The target is a transcriptional regulator domain protein from the Acinetobacter calcoaceticus/baumannii complex.

Target sequence: MGSLYEYFKNKEEIYDAMNHYFVSEILDMIKELTPTILELELEPVIEMIFYTFSDLLKKNNDRYLTVLRYAGELQYDKYIPKIEQALMEVIMKYMMHNPKYLKINNLPVITYICINSGIFNVARHLILPNPFISFDEMVQGLTTMIMSYINTEMAKSEDQS

Starting binder sequence: EYDDEEEKEEVKYATQYLLRVYRAYRKSRDDDDDDDDDDDLLDEARELYGELKNAIKKFTNDYYVWWLKVLLKLAKEIIDDLEDDDDDDD

Co-folded model of the target and the binder:
Amino acid sequence: MGSLYEYFKNKEEIYDAMNHYFVSEILDMIKELTPTILELELEPVIEMIFYTFSDLLKKNNDRYLTVLRYAGELQYDKYIPKIEQALMEVIMKYMMHNPKYLKINNLPVITYICINSGIFNVARHLILPNPFISFDEMVQGLTTMIMSYINTEMAKSEDQS
Amino acid sequence: EYDDEEEKEEVKYATQYLLRVYRAYRKSRDDDDDDDDDDDLLDEARELYGELKNAIKKFTNDYYVWWLKVLLKLAKEIIDDLEDDDDDDD
């Protein structure tokens, strides 16, 4: 009697295959958001990214949360750079369409900090079995933090112009 | 062998170069079939792509390398889209 388990010789191969599919769905989601966000203000864009990711998890019946929690810490270095890259690509297209943000000094550093803060907080929230704050509370806090940082850096660049 | 300040300035230059290419690309897509501008745009995008590849090989700062790779990918997408239009002429 053939079973899925017989085609995967160990649990780690099964979890790695599922993580690969999960990351691929995240990358596709990020790419699909791009045409929608180009005309939006920045704050709604930030929130839309977080809530589209939440919707992706719900559609997959939370199976990816169980796999991510089991393998997430062991797989961080393998998959997170791909998600970082995809987010940087979407944000670059957004900034090319909204070039006022390109005046910000040290923009690559600021963008990296914002993206990684978002990724780390989401990953941490998903891995913890009983998160201290709700997903909505996390999104609201991160969005406020990112907008405050960007607005401060925009104001500095306008004063130097 | 670049130092961080030189890499920062080249990143700024490359970002503005991509902005110029991106704006021309969007205009090309909005106007539909202004073929004369597409050839010049494709050449410009290809030059930017080559400069980005060379910079990525030389750069030492990981933040700037990640940023340049994003610019490279977007330039590649523009090139591929423009080449698809050209491939259908013959």

All structures and outcomes here are computed predictions, with no experiment behind them.

## Positions 19 and 74

The binder's L19, in helix 1, rests against the target's M96, P99 and L102, while its L74, in helix 3, meets target M92 and K93. Does changing L to Q at position 19 and L to K at position 74 favor binding or disfavor it?

The prediction strongly disfavors it, so the starting design remains the current lead. The variant has no reliable pose from which to read contacts. Polar side chains plausibly suit this oily surface poorly, and K74 might repel target K93.

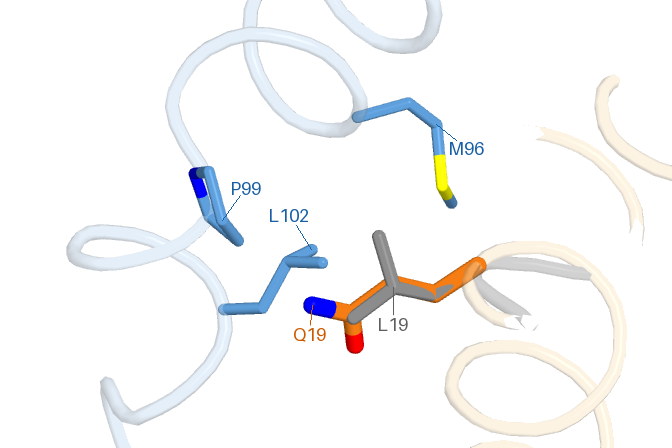
L to Q at binder position 19, overlaid on the earlier pose near target M96, P99 and L102, with the old side chain gray, the new orange and target residues blue. Only one of the repeated predictions is pictured each time, with dashes for its possible hydrogen bonds; a bond that most other predictions lack is treated as absent in the text.

## Positions 18 and 73

Binder L18 touches target M96, and binder K73 forms a salt bridge with target E89. Suppose a colleague expects weaker binding from L to M at position 18 with K to Y at position 73. Would you agree?

Predicted binding is comparable, and the current lead stays. The pose shifts, with M18 reaching target M92, M96 and L102, while Y73 lies against E89 without a charge pair. The salt bridge seems dispensable here, perhaps because new nonpolar contacts compensate.

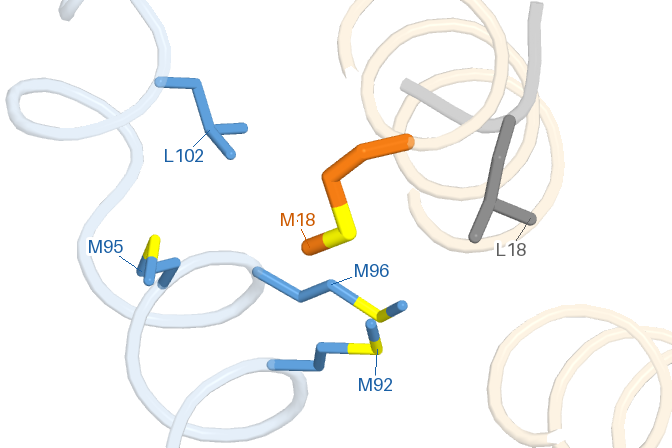
L to M at binder position 18 near target M92, M95, M96 and L102, with the old binder overlaid on the new pose.

## Positions 23 and 66

Binder R23 only grazes target P99, whereas W66 leans on target M88. How do R to Q at position 23 and W to E at position 66 change affinity?

They raise predicted affinity greatly, and this variant becomes the current lead. Q23 still grazes P99, and E66 just brushes target Q85 and M88. Elsewhere, binder Y63 gains contact with M88, and Q16 hydrogen bonds to the backbone of target L102. Removing the bulky tryptophan may let the binder settle better, though neither mutation is tested alone.

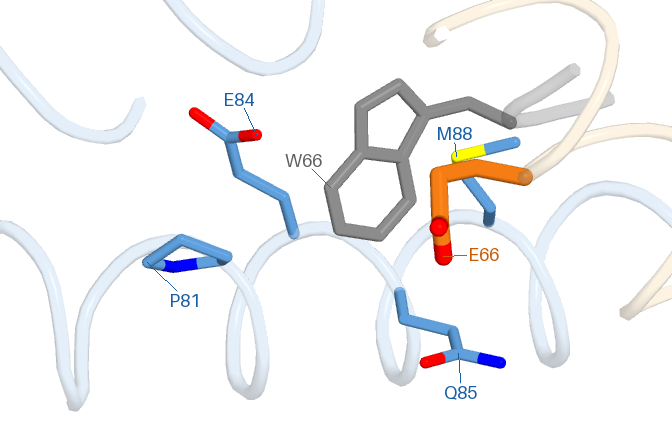
W to E at binder position 66, with target P81, E84, Q85 and M88.

## Positions 73 and 74

Binder K73 pairs with target E89, and L74 lies against target M92 and K93. Tell me, does K to R at position 73 with L to A at position 74 affect binding?

It seems to: predicted binding weakens sharply, and both mutations are dropped. R73 keeps the salt bridge, but A74 touches target M96 in place of M92 and K93. With the charge pair preserved, the likelier cause is that alanine is too small to cover the leucine's patch.

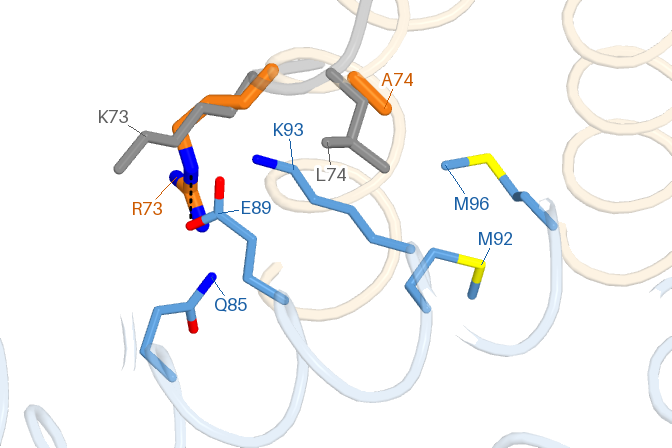
K to R at binder position 73 and L to A at position 74, with target Q85, E89, M92, K93 and M96.

## Positions 12, 51 and 67

Binder K12 skims target N105, E51 in helix 2 has no lasting target contact, and W67 spans target M88, M92, L107, P108 and T111. Is binding helped or hindered by K to R at position 12, E to D at position 51 and W to Y at position 67?

It is predicted to be hindered, so the current lead stands. R12 gains a hydrogen bond to N105, and D51 stays clear of the target. Y67 loses L107 and T111, and binder V70 loses M92. The smaller ring may contribute, but this variant cannot single it out.

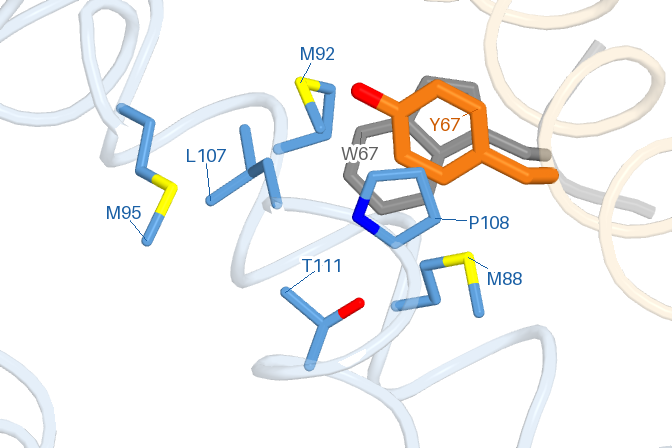
W to Y at binder position 67, with target M88, M92, M95, L107, P108 and T111.

## Positions 69 and 71

In helix 3, binder K69 lightly touches target Q85, and L71 sits against target M92. Is a colleague right to expect poorer binding from K to M at position 69 with L to E at position 71?

No, modelled binding is about the same, and the current lead is kept. M69 makes no lasting contact, while E71 still meets M92. Glutamate's nonpolar stem may be enough for this modest contact.

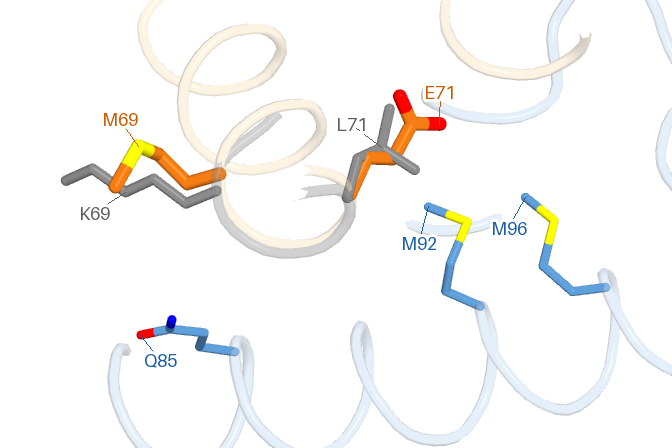
L to E at binder position 71 and K to M at position 69, with target Q85, M92 and M96.

## Positions 18 and 74

Binder L18 contacts target M96, and L74 covers target M92 and K93. What happens to affinity with L to F at position 18 and L to E at position 74?

Predicted affinity falls steeply, and the variant is set aside. F18 keeps M96, although neighboring L19 loses target M96 and P99. E74 touches M96 and forms a salt bridge with K93, but gives up M92. A charge pair may be a poor substitute for nonpolar cover, and the larger ring may also disturb helix 1.

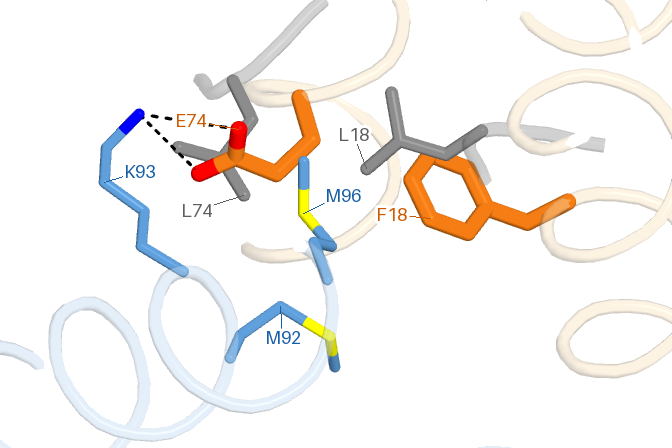
L to E at binder position 74 and L to F at position 18, with target M92, K93 and M96.

## Positions 16, 59 and 66

Binder Q16 hydrogen bonds to the backbone of target L102, F59 sits in a loop without lasting target contact, and E66 brushes target Q85 and M88. Do Q to L at position 16, F to M at position 59 and E to M at position 66 affect binding?

They appear to: predicted binding improves, and all three enter the current lead. Neither L16 nor M59 holds a steady contact, but M66 nestles against target E84, Q85 and M88. A flexible, uncharged chain plausibly suits this spot beside an acidic residue, although the three mutations share the credit.

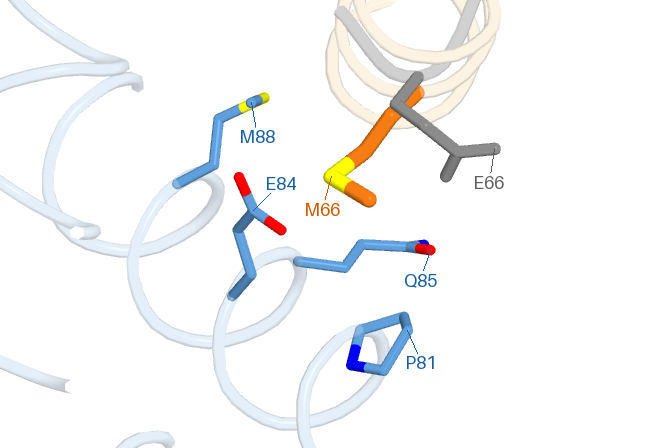
E to M at binder position 66, with target P81, E84, Q85 and M88.

## Positions 19 and 64

Binder L19 meets target M96, P99 and L102, and Y64 rests on target P108. Does L to A at position 19 with Y to D at position 64 favor binding or disfavor it?

Neither, the prediction suggests, and the current lead is unchanged. A19 only skims M96 and L102, and D64 loses its hold, while binder Y63 gains a hydrogen bond to the backbone of P108. The original contacts apparently matter less than their extent suggests.

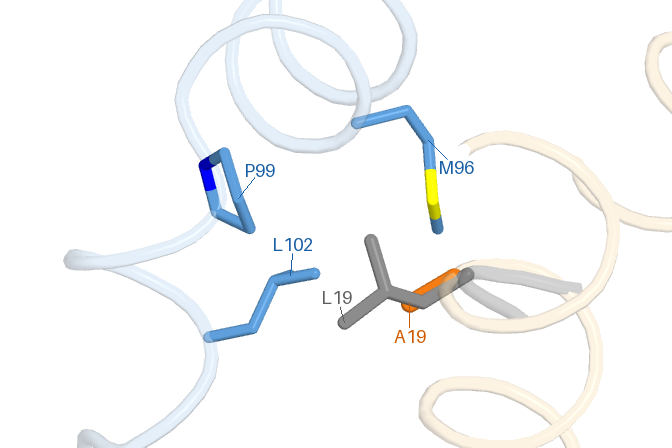
L to A at binder position 19, with target M96, P99 and L102.

## Positions 67 and 74

Binder W67 reaches from target M88 and M92 across to L107, P108 and T111, while L74 meets target M92 and K93. Is it true, as a colleague suspects, that W to Y at position 67 with L to I at position 74 weakens binding?

No, computed binding is comparable, so the current lead remains. Y67 retains M88, M92 and P108, and I74 keeps the leucine's partners. Both preserve the side chain's general character, which probably explains the tolerance. Tyrosine at position 67 is therefore not always costly.

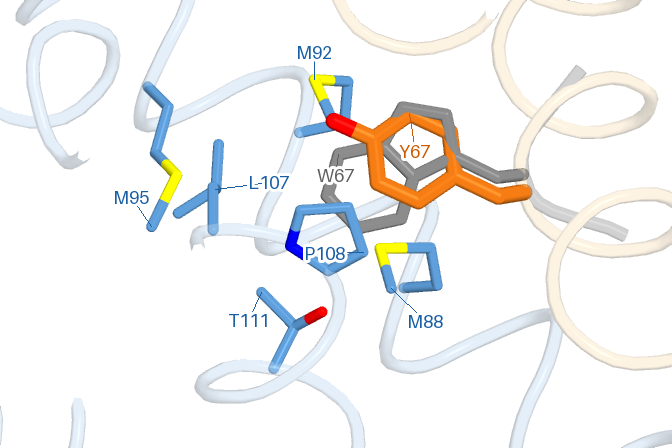
W to Y at binder position 67, with target M88, M92, M95, L107, P108 and T111.

## Positions 15, 19 and 66

Binder T15 grazes target M96 and L102, L19 contacts both along with P99, and M66 meets target E84, Q85 and M88. How does affinity respond to T to V at position 15, L to I at position 19 and M to L at position 66?

It is predicted to drop substantially, and none is kept. V15 reaches target M92, I19 trades M96 and P99 for M92, and L66 loses E84. Binder W67 also loses target L107, and V70 loses M92. These mutations look conservative, but changes in side-chain shape may unsettle both helices.

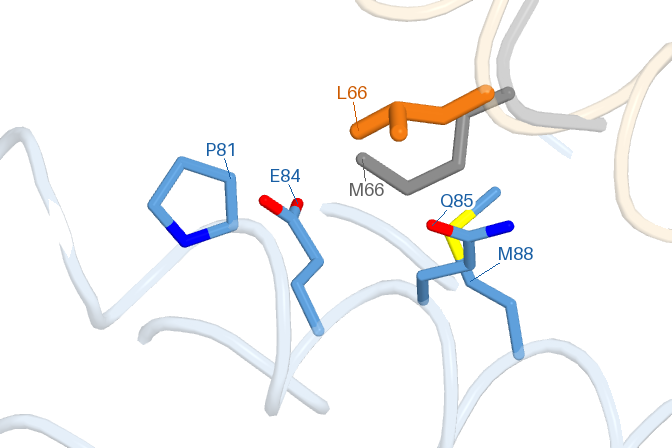
M to L at binder position 66, with target P81, E84, Q85 and M88.

## Positions 18 and 66

Binder L18 leans on target M96, and M66 on target E84, Q85 and M88. Would you expect L to K at position 18 with M to A at position 66 to affect binding?

It seems to: modelled binding is much weaker, and the current lead holds. The pose shifts, K18 hydrogen bonds to the backbone of target L102 and I104, and binder L19 loses its contacts. A66 scarcely reaches M88. Since the earlier E66 also made little contact, a charge drawing helix 1 out of place may be the larger problem.

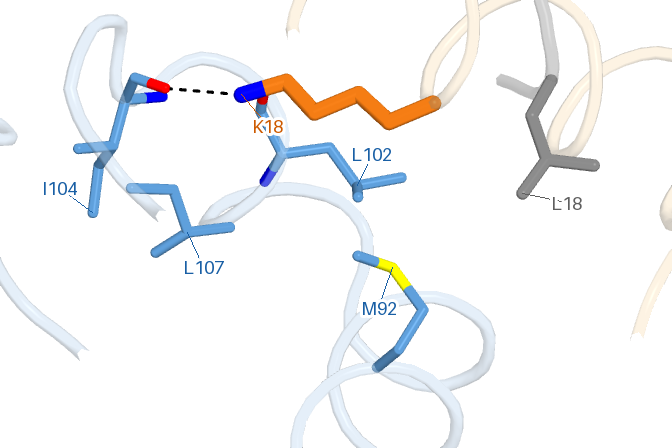
L to K at binder position 18 near target M92, L102, I104 and L107, with the old binder overlaid on the new pose.

## Positions 3, 19 and 67

Binder D3, in a loop, has no steady partner. L19 touches target M96, P99 and L102, and W67 spans target M88, M92, L107, P108 and T111. Do D to S at position 3, L to G at position 19 and W to Y at position 67 help binding or hurt it?

Neither, by prediction, and the current lead stays. S3 remains free, G19 hardly meets the target, and Y67 again keeps M88, M92 and P108. Binder L16 now reaches target L102 and Q23 reaches P99, so neighbors may make up for the missing leucine.

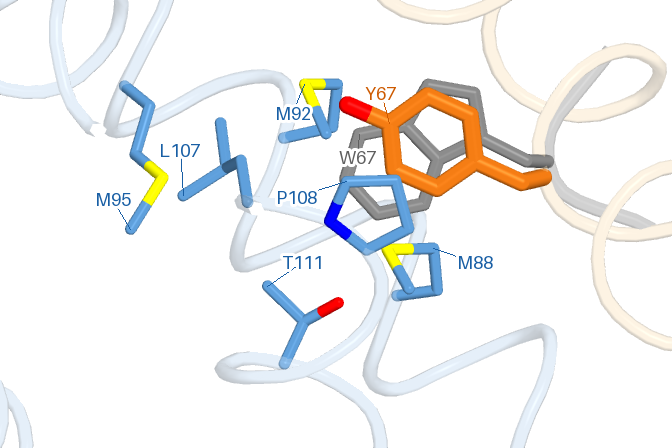
W to Y at binder position 67, with target M88, M92, M95, L107, P108 and T111.

## Positions 71 and 74

Binder L71 and L74 both contact target M92, and L74 also meets target K93. A colleague thinks L to A at position 71 with L to I at position 74 will bind more poorly. What is your view?

Predicted binding is much the same, and the current lead is retained. A71 only brushes M92, but I74 keeps both partners and binder L18 gains M92. With that methionine covered by others, position 71 seems to need little bulk.

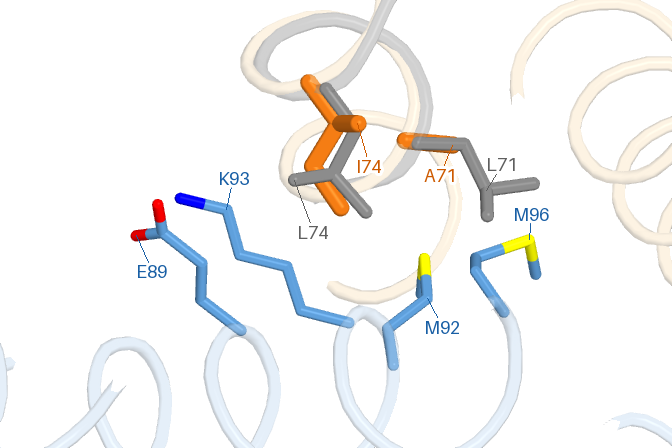
L to I at binder position 74 and L to A at position 71, with target E89, M92, K93 and M96.

## Positions 63 and 71

Binder Y63 lies against target M88, P108 and Y112, hydrogen bonding to the backbone of Y112, while L71 touches target M92. How do Y to V at position 63 and L to W at position 71 change affinity?

They lower predicted affinity markedly, and both are discarded. V63 touches target P108, V109 and Y112 but loses M88 and the hydrogen bond. W71 extends to target M96, while binder L74 loses M92 and K93. The large ring may prop helix 3 away, compounding the loss of tyrosine.

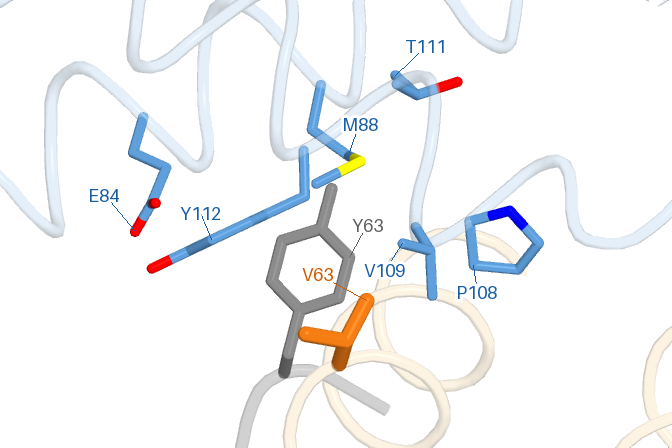
Y to V at binder position 63, with target E84, M88, P108, V109, T111 and Y112.

## Positions 19 and 67

Binder L19 rests on target M96, P99 and L102, and W67 on target M88, M92, L107, P108 and T111. Tell me whether L to I at position 19 with W to I at position 67 affects binding.

It appears to: predicted binding weakens greatly, leaving the current lead in place. I19 loses P99, I67 keeps only M88 and P108, and binder L74 loses M92. Isoleucine probably lacks an aromatic ring's reach at position 67. Since position 19 tolerates alanine and glycine, any harm there more likely comes from shape than from lost contact.

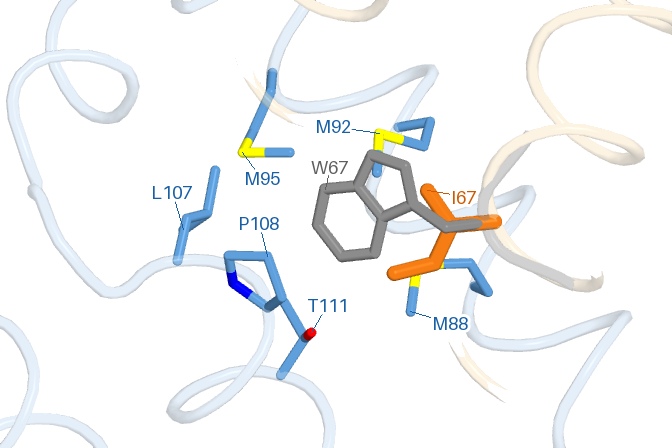
W to I at binder position 67, with target M88, M92, M95, L107, P108 and T111.

## Positions 22, 71 and 77

Binder Y22 contacts target M96 and hydrogen bonds to H97, L71 touches target M92, and E77 forms a salt bridge with target K93. Is binding favored or disfavored by Y to M at position 22, L to F at position 71 and E to Y at position 77?

It is strongly disfavored in the prediction, and the current lead stands. No dependable pose emerges, so contacts cannot explain the result. Losing polar partners or crowding position 71 could each contribute.

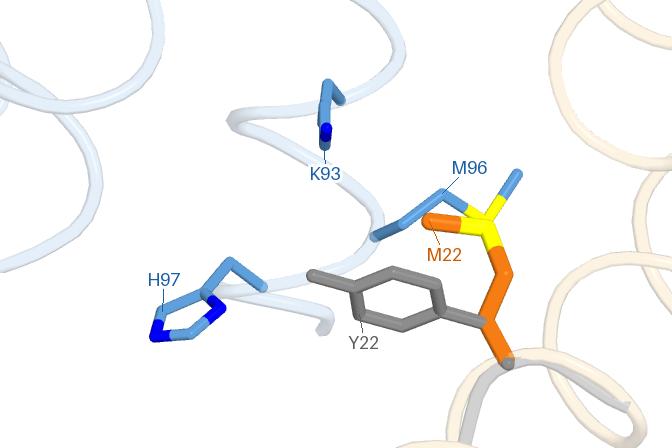
Y to M at binder position 22, overlaid on the earlier pose near target K93, M96 and H97.

## What this target wants

The best design carries Q to L at position 16, R to Q at position 23, F to M at position 59 and W to M at position 66. Its modelled interface is confident, and its predicted binding is far better than the start's.

Final binder sequence: EYDDEEEKEEVKYATLYLLRVYQAYRKSRDDDDDDDDDDDLLDEARELYGELKNAIKKMTNDYYVMWLKVLLKLAKEIIDDLEDDDDDDD

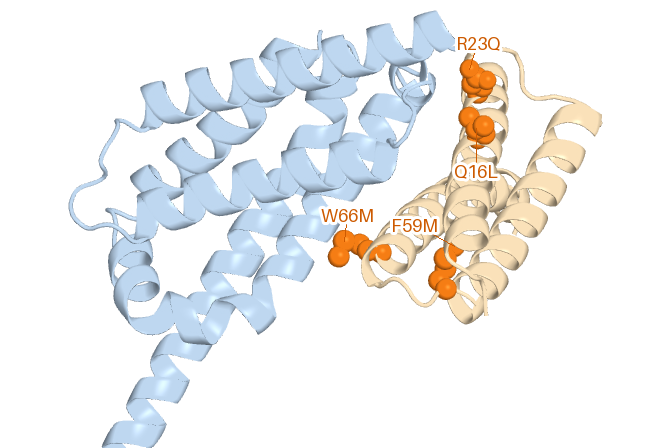
The final complex, with the target pale blue, the binder pale orange and side chains differing from the start as orange spheres.

The predictions favor nonpolar cover for target M88, M92 and M96, supplied by binder helices 1 and 3. Because mutations come in groups, each preference is an inference. In helix 3, they favor tyrosine at position 63, flexible methionine at 66, tryptophan or sometimes tyrosine at 67, and leucine or isoleucine at 74, with V70 between them meeting the same target methionines. In helix 1, leucine or methionine suits position 18, while Y22 and R26 hold target H97. Binder K73 and E77 pair with target E89 and K93, although the first pair seems optional.

Positions 19, 64 and 71 tolerate smaller side chains. The predictions argue against charge or alanine at 74, lysine or phenylalanine at 18, isoleucine at 19 or 67, and aromatic bulk at 71. In these models, a new hydrogen bond or salt bridge does not rescue a variant whose nonpolar fit is disturbed.